Researcher: The target is a BolA-like protein from Oomycota: MTAFPKFLLCAFVMVTSNDLSKKLEEAFNATYVQVEDNSDGCGNKFSVIVVSAAFEGQGLLQRQRAVNEVLRDEMATIHALQMKTWTPAQFEQKKSQGSAEN

The starting nanobody, numbered sequentially, is: EVQLVESGGGLVQPGGSLRLSCAASGFTLRHYSMSWVRQAPGKGLEWIGRILARGTLRYNPSLESLVTISRDNSKNTLYLQMNSLRAEDTATYYCARIAVIISPSGIERKMDVWGQGTTVTVSS

A model of the two together, with the target as the first chain:
């Protein structure tokens, strides 16, 4: 009954950081994607950075809505999703300032 | 002004090789997905392949052994290398930029900028 290992139960959660990364790259034609699984590998808490020219001229709410739409199916099992949605220019500015991620 | 200009076409013998260039201006090439498409005389458009912004390559499976897509970001230029050419590869070759468009109705992709094309003729 509770004999299953913890990692076996996580294996039934089929959302991985790699799955999210591939989907975000393809959907936004992203120049950079970083996906971090903030759970114990169970695939239910993630932090993402998506860098895309598609975000140019888009406000933060519009960018976040677009990410949520792309990940609509995955959101059924994701409990927490933190996102940074940057244009390429914004990404380069963050790097040249030496800013930490977040 | 956003522009794409193809070059490198011409007459080539069967079995030969050719490299086409696509010079981009008015935008940064590596920030977009780019595609090569061809049109043989009297035929419809045939997709050759694309390079994603991160550099990932996707090819039409029927052409994958024939072609290689690459880019030089410092020259803002996309390339199509073609090998072992046959008469059936005679076509006008176009490069196109793929834009991702975010709207309230969702996300769509379209080839929003095209070059004028460069013609390749494979003939003995």
């Amino acid at each position: 009954m509770t004999a299953f290992p913890k990692f076996l139960l996580c294996a039934f959660v089929m959302v991985t950081s790699n799955d999210l990364s591939k989907k975000l790259e393809e959907a936004f034609n992203a120049t950079y994607v970083q996906v971090e699984d903030n759970s114990d590998g169970c695939g239910n808490k993630f932090s993402v950075i998506v860098v895309s020219a598609a975000f140019e001229g888009q406000g933060l709410l519009q960018r976040q809505r677009a990410v949520n739409e792309v990940l609509r199916d995955e959101m059924a099992t994701i409990h927490a999703l933190q996102m940074k949605t940057w244009t390429p220019a914004q990404f380069e500015q963050k790097k040249s300032q030496g800013s930490a991620e977040n | 002004e956003v522009q794409l200009v193809e070059s490198g076409g011409g007459l080539v013998q069967p079995g030969g090789s050719l490299r086409l260039s696509c010079a981009a201006s008015g935008f940064t090439l590596r920030h977009y997905s780019m595609s090569w498409v061809r049109q043989a005389p009297g035929k419809g458009l045939e997709w050759i392949g694309r390079i994603l912004a991160r550099g990932t390559l996707r090819y039409n499976p029927s052409l994958e052994s024939l072609v290689t897509i690459s880019r030089d970001n410092s020259k803002n230029t996309l390339y199509l290398q073609m090998n072992s050419l046959r008469a059936e590869d005679t076509a006008t070759y176009y490069c196109a930029r793929i834009a991702v468009i975010i709207s309230p109705s969702g996300i769509e992709r379209k080839m929003d900028v095209w070059g004028q094309g460069t013609t390749v003729t494979v003939s003995s």

Modeller: Every structure and outcome here is predicted, and none is measured.

Researcher: Binder I102, in CDR3, rests against target F28, A54, F55, Q58 and A66. What does I102T do?

Modeller: It ranks far lower, so the start remains the template, the design each step builds on. No reliable pose emerges. Threonine is probably too small and polar for this largely hydrophobic patch.

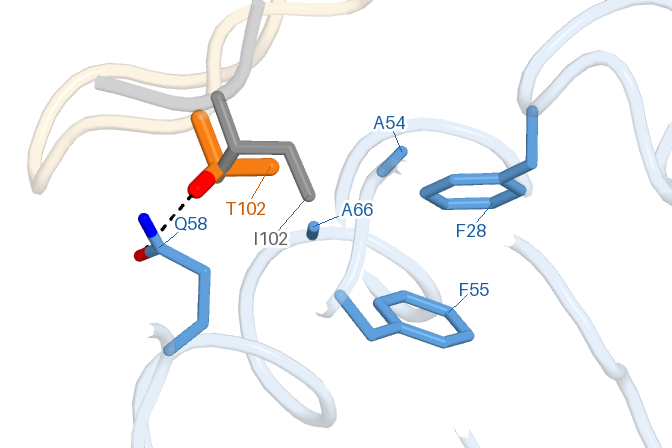
I102T, with the old side chain gray, the new orange, and target F28, A54, F55, Q58 and A66 blue. In every panel, a dashed line is a polar contact in that particular model; the text follows the consensus of the predictions, so the two can differ.

Researcher: And I102F, against the same patch?

Modeller: It is favored by the calculation and becomes the template. Phenylalanine keeps the same partners, plausibly because its ring preserves hydrophobic packing. Elsewhere, binder S33 gains a hydrogen bond to target N29.

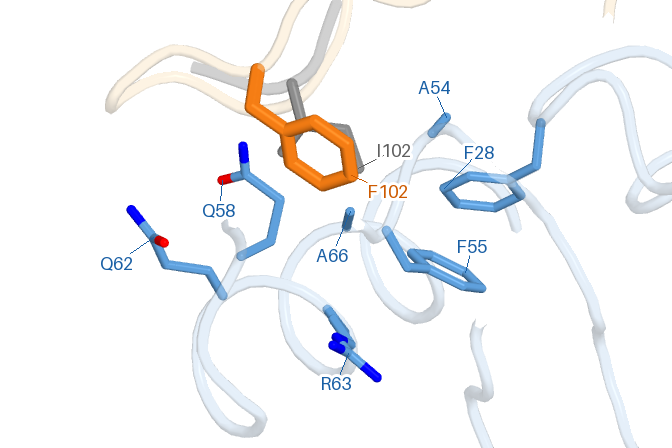
I102F amid target F28, A54, F55, Q58 and A66.

Researcher: Binder I98 makes a backbone hydrogen bond with target N29. How does I98T fare?

Modeller: The predicted effect is negative. Threonine has no lasting contact, and the binder also loses S33's hydrogen bond and R54's salt bridge to target E25. Isoleucine may help position the loops in this template.

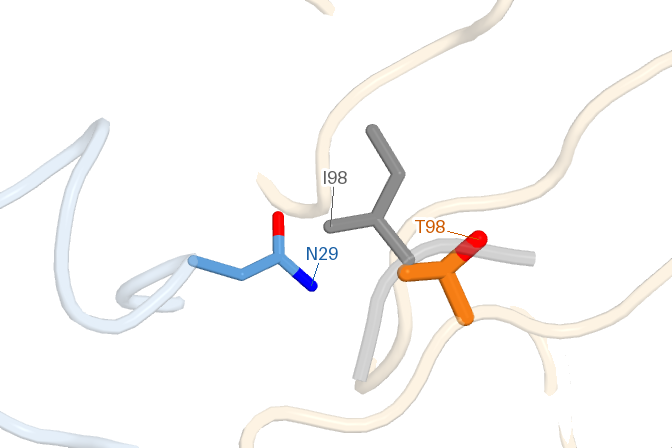
I98T beside target N29.

Researcher: What about E108S, at a CDR3 position without stable target contact?

Modeller: The rank is essentially unchanged, and the template stays. Serine doesn't engage the target either.

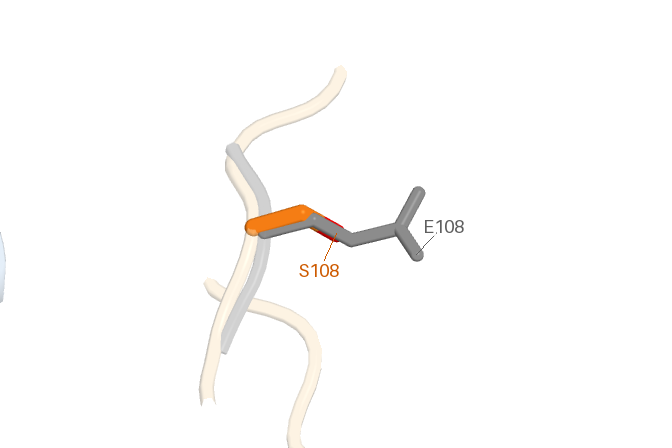
E108S, with no target residue close enough to show.

Researcher: Binder L52, in CDR2, lies against target E25 and E26, while binder A99 grazes target N29. What of L52N+A99R?

Modeller: It is strongly disfavored by the calculation, with no dependable pose. Arginine may crowd a small space, or asparagine may sacrifice packing; this step cannot separate them.

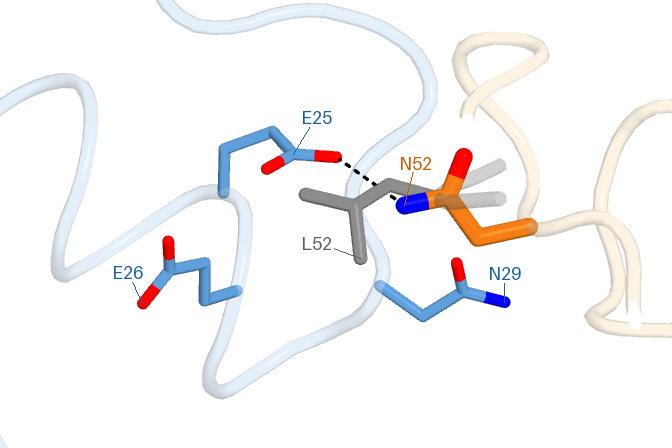
L52N near target E25, E26 and N29.

Researcher: Binder S33, in CDR1, hydrogen-bonds to target N29, and binder F102 covers the hydrophobic patch. How does S33I+F102I compare?

Modeller: It ranks higher and is the new template. I33 packs against target N29, while I102 keeps the patch and adds a backbone hydrogen bond to target Q58. Only S33I now distinguishes this design from the start, so it accounts for the gain over that design, perhaps through closer packing.

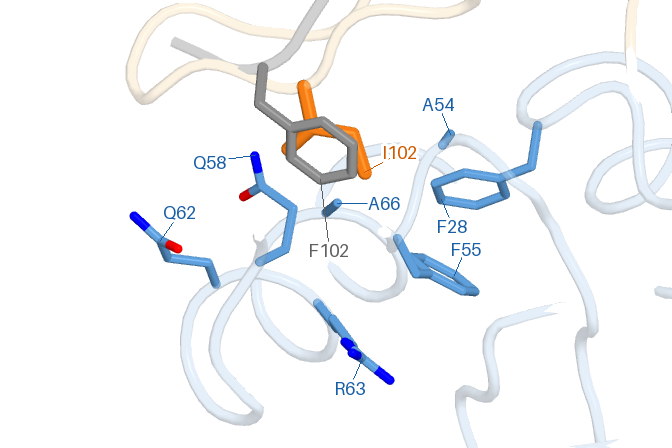
F102I facing target F28, A54, F55, Q58 and A66.

Researcher: Binder Y32 brushes target N29 and E56. Binder A53 sits against target N29 and T31, with a backbone hydrogen bond to the former. And Y32I+A53M?

Modeller: That is expected to be a much weaker binder. Its placement is uncertain. Methionine may not fit where alanine does, though losing the tyrosine ring could also matter.

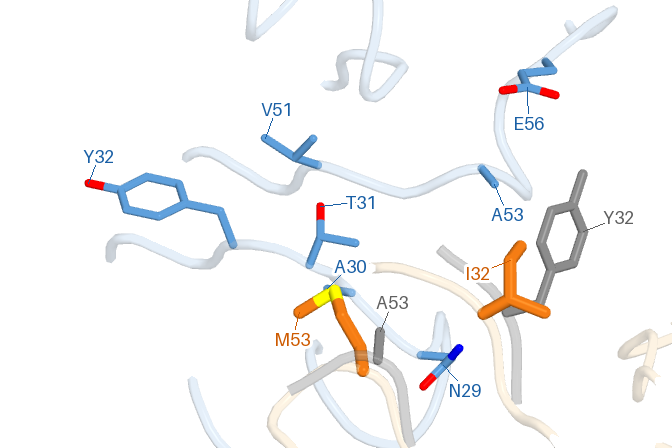
Y32I+A53M laid onto the template's pose, near target N29, T31 and E56.

Researcher: Binder L52 now only skims target E26 and N29, and CDR3's I107 leans on target F28. What does L52V+I107F give?

Modeller: It is far inferior by the score. Valine grazes target N29, phenylalanine meets target V70 instead of F28, and binder R109 loses its salt bridge to target E26. The ring may be too bulky for isoleucine's place, but neither mutation is isolated.

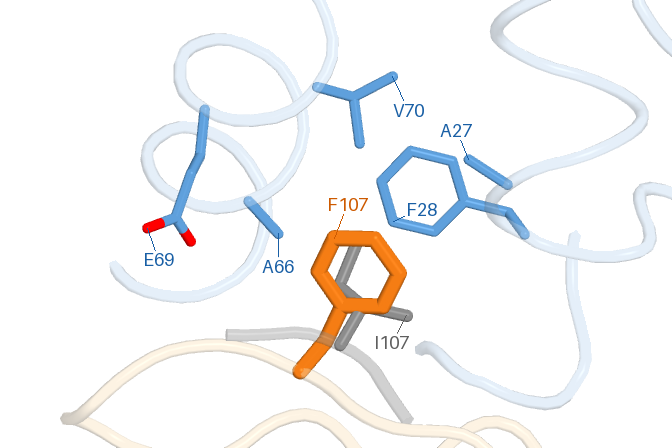
I107F with target A27, F28, A66 and V70.

Researcher: In CDR2, R50 lightly touches target E26, and R54 lies along target E25, A30 and T31. What about R50F+R54N?

Modeller: It ranks about level and isn't kept. F50 has no persistent contact and N54 just reaches target E25, suggesting that neither arginine is essential.

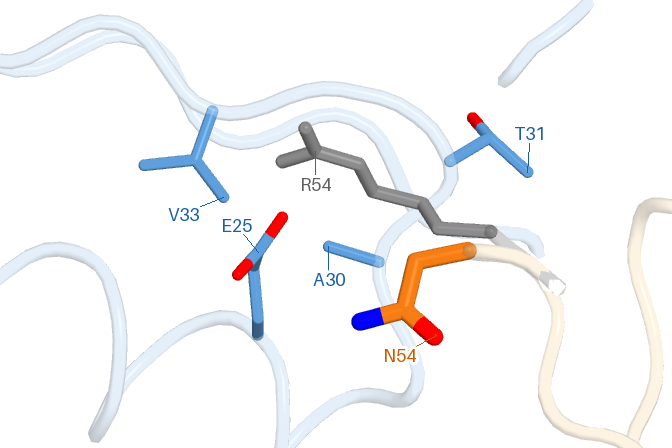
R54N near target E25, A30 and T31.

Researcher: L52S+R54S replaces the binder leucine skimming target E26 and the arginine along target E25. What happens?

Modeller: The predicted effect is neutral, so the template holds. S54 touches and hydrogen-bonds to target E25, which may offset the lost arginine packing.

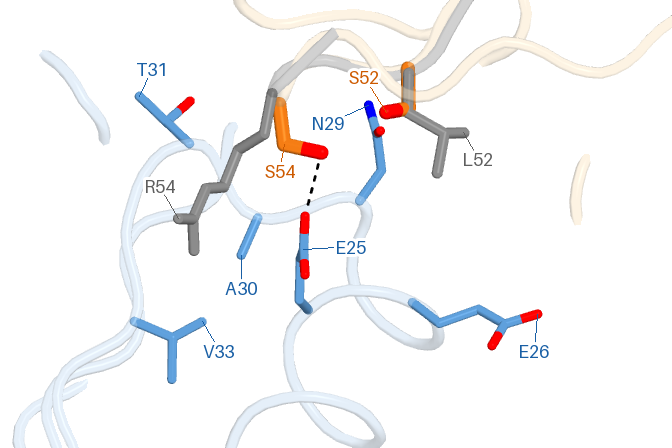
L52S+R54S beside target E25, E26, N29 and T31.

Researcher: Binder H31, in CDR1, contacts target T31 and P88. And H31Y?

Modeller: The calculation has no real preference, and histidine stays. Tyrosine meets the same residues, so either ring seems to serve.

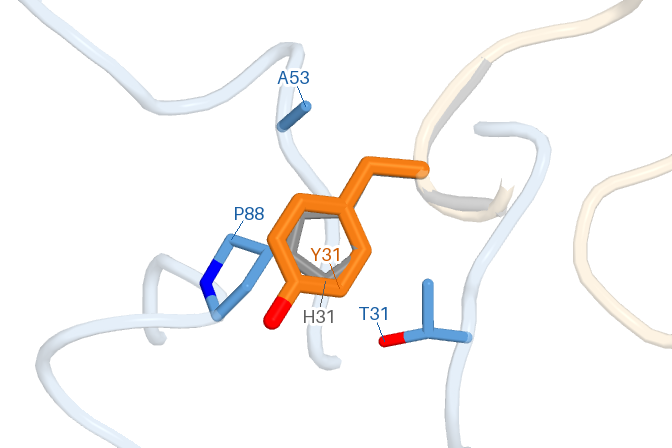
H31Y against target T31 and P88.

Researcher: Binder I33 rests on target N29, and binder R54 on target E25, A30 and T31. How does I33L+R54S do?

Modeller: It ranks far lower. Leucine still meets target N29 and serine again bonds to target E25, so the contacts don't explain the drop. Since R54S is tolerated alongside L52S, suspicion falls on leucine's different branching.

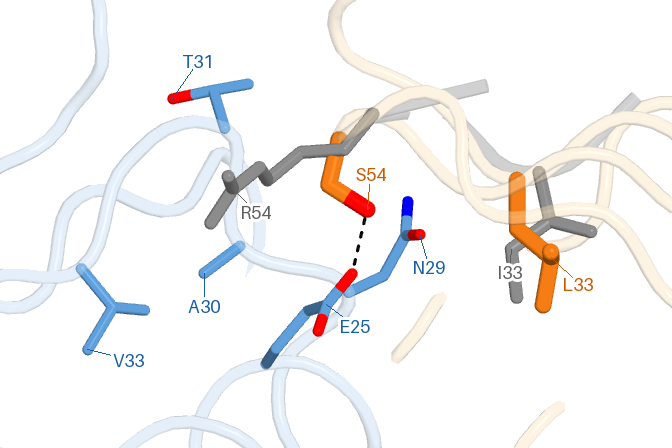
I33L+R54S near target E25, N29 and T31.

Researcher: What about L52S alone, given that leucine's light contact with target E26 and N29?

Modeller: It is about equal by the score and isn't carried forward. Serine only brushes target N29; the leucine apparently contributes little here.

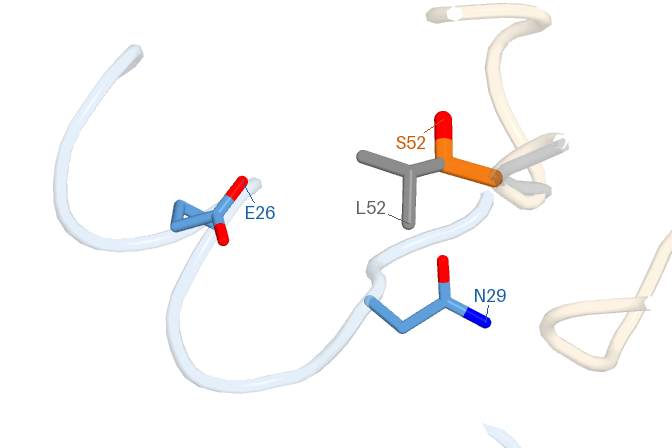
L52S beside target E26 and N29.

Researcher: Y32N+I107L changes the binder tyrosine bordering target N29 and E56, and the isoleucine on target F28. What follows?

Modeller: It is disfavored by the calculation. N32 grazes target N29 and L107 meets target A27 and F28, but binder H31 and A53 lose packing contacts. Either mutation might unsettle the loops.

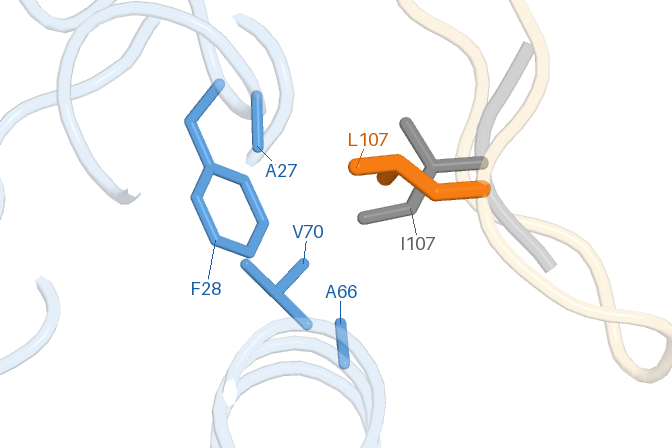
I107L among target A27, F28, A66 and V70.

Researcher: And A53V, where the binder alanine nestles against target N29 and T31?

Modeller: It is expected to be a weaker binder. Valine keeps both contacts and the backbone hydrogen bond, but binder H31 leaves target P88, despite gains elsewhere. The extra bulk may nudge the binder out of its seat.

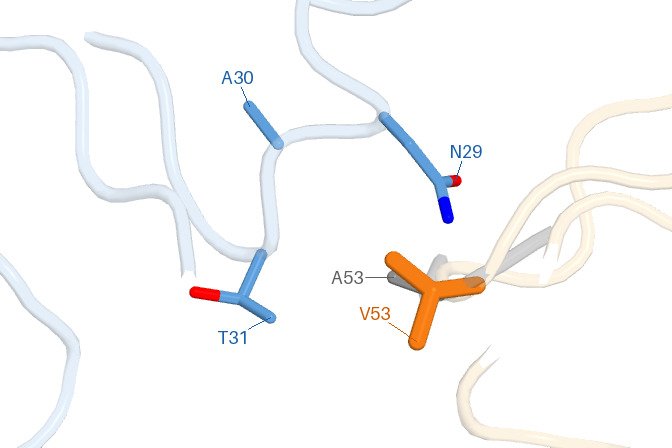
A53V against target N29, A30 and T31.

Researcher: Binder Y32 and I33 both touch target N29, the tyrosine only faintly. What does Y32F+I33E do?

Modeller: The predicted effect is strongly negative. Both new residues hardly reach N29, and the pose shifts, costing the binder I102's hydrogen bond and R109's salt bridge. A negative charge at a packing position, facing an acidic target helix, is the likelier cause, though unproven.

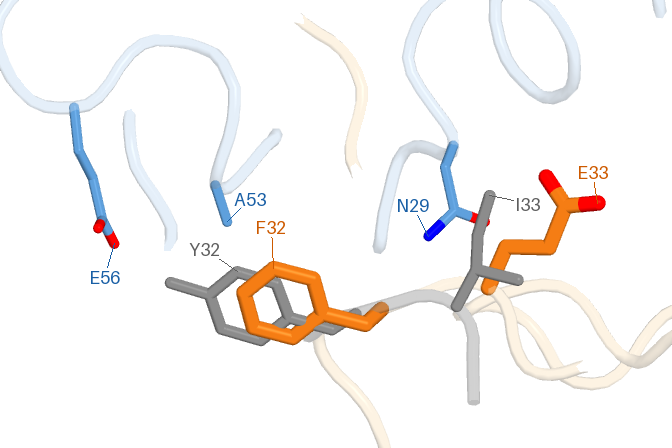
Y32F+I33E near target N29, A53 and E56.

Researcher: Binder R30 grazes target T31, and binder L52 skims target E26 and N29. How about R30S+L52R?

Modeller: It is superior by the score and becomes the template. S30 still grazes target T31, while R52 forms a salt bridge with target E25 and binder R109 loses its bridge to target E26. The new charge pair plausibly helps, but R30S may contribute.

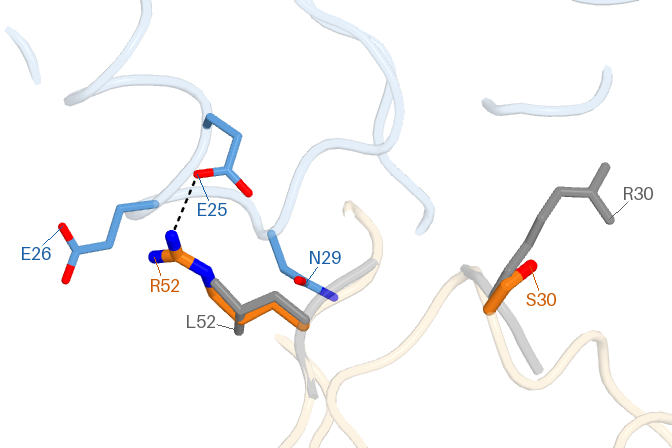
R30S+L52R with target E25, E26 and N29.

Researcher: In this template, binder I98 has no consistent target contact. What does I98T do here?

Modeller: It ranks about the same, so isoleucine stays. Threonine makes no steady contact either. The earlier penalty may reflect interactions around target N29 that this template no longer relies on.

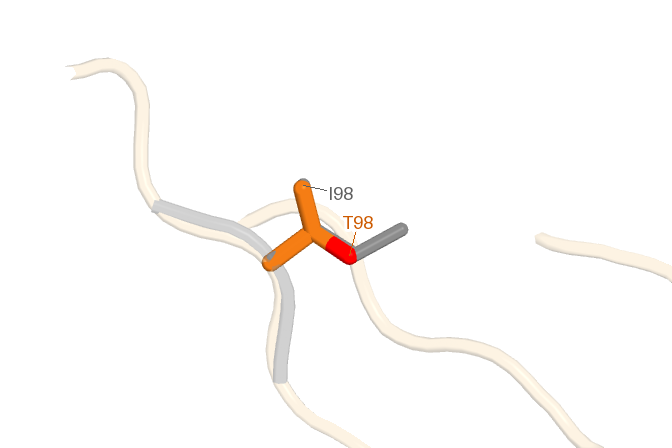
I98T, with no target residue near enough to draw.

Researcher: Which design is best overall?

Modeller: The one carrying R30S+S33I+L52R, which ranks far above the start and has a confidently predicted interface: EVQLVESGGGLVQPGGSLRLSCAASGFTLSHYIMSWVRQAPGKGLEWIGRIRARGTLRYNPSLESLVTISRDNSKNTLYLQMNSLRAEDTATYYCARIAVIISPSGIERKMDVWGQGTTVTVSS

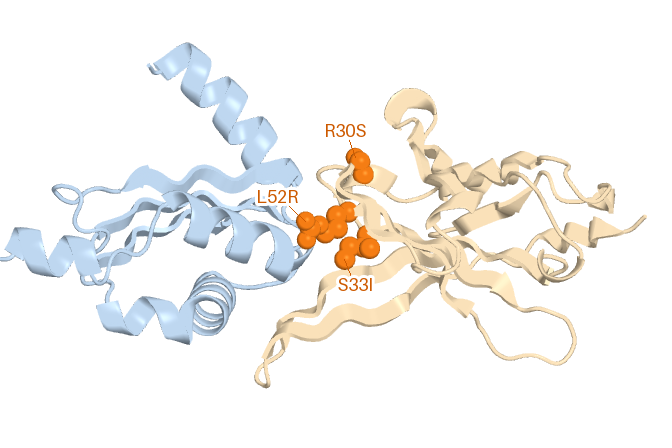
The final complex, target pale blue and binder pale orange, with side chains that differ from the start as orange spheres.

Researcher: What does this target want from a binder?

Modeller: The predictions favor hydrophobic CDR3 residues, V100, I102 and I107, around target F28, with isoleucine or phenylalanine at 102. Against target N29, they favor isoleucine at binder position 33 and a small alanine at 53. A ring at binder position 31 covers target T31 and P88. Arginine at binder position 52 appears to suit target E25, while positions 50, 54 and 108 look more tolerant.

They disfavor small, polar threonine at binder position 102 and extra bulk at 53. Leucine or glutamate at 33 and phenylalanine or leucine at 107 also look unfavorable, although that evidence comes only from paired mutations.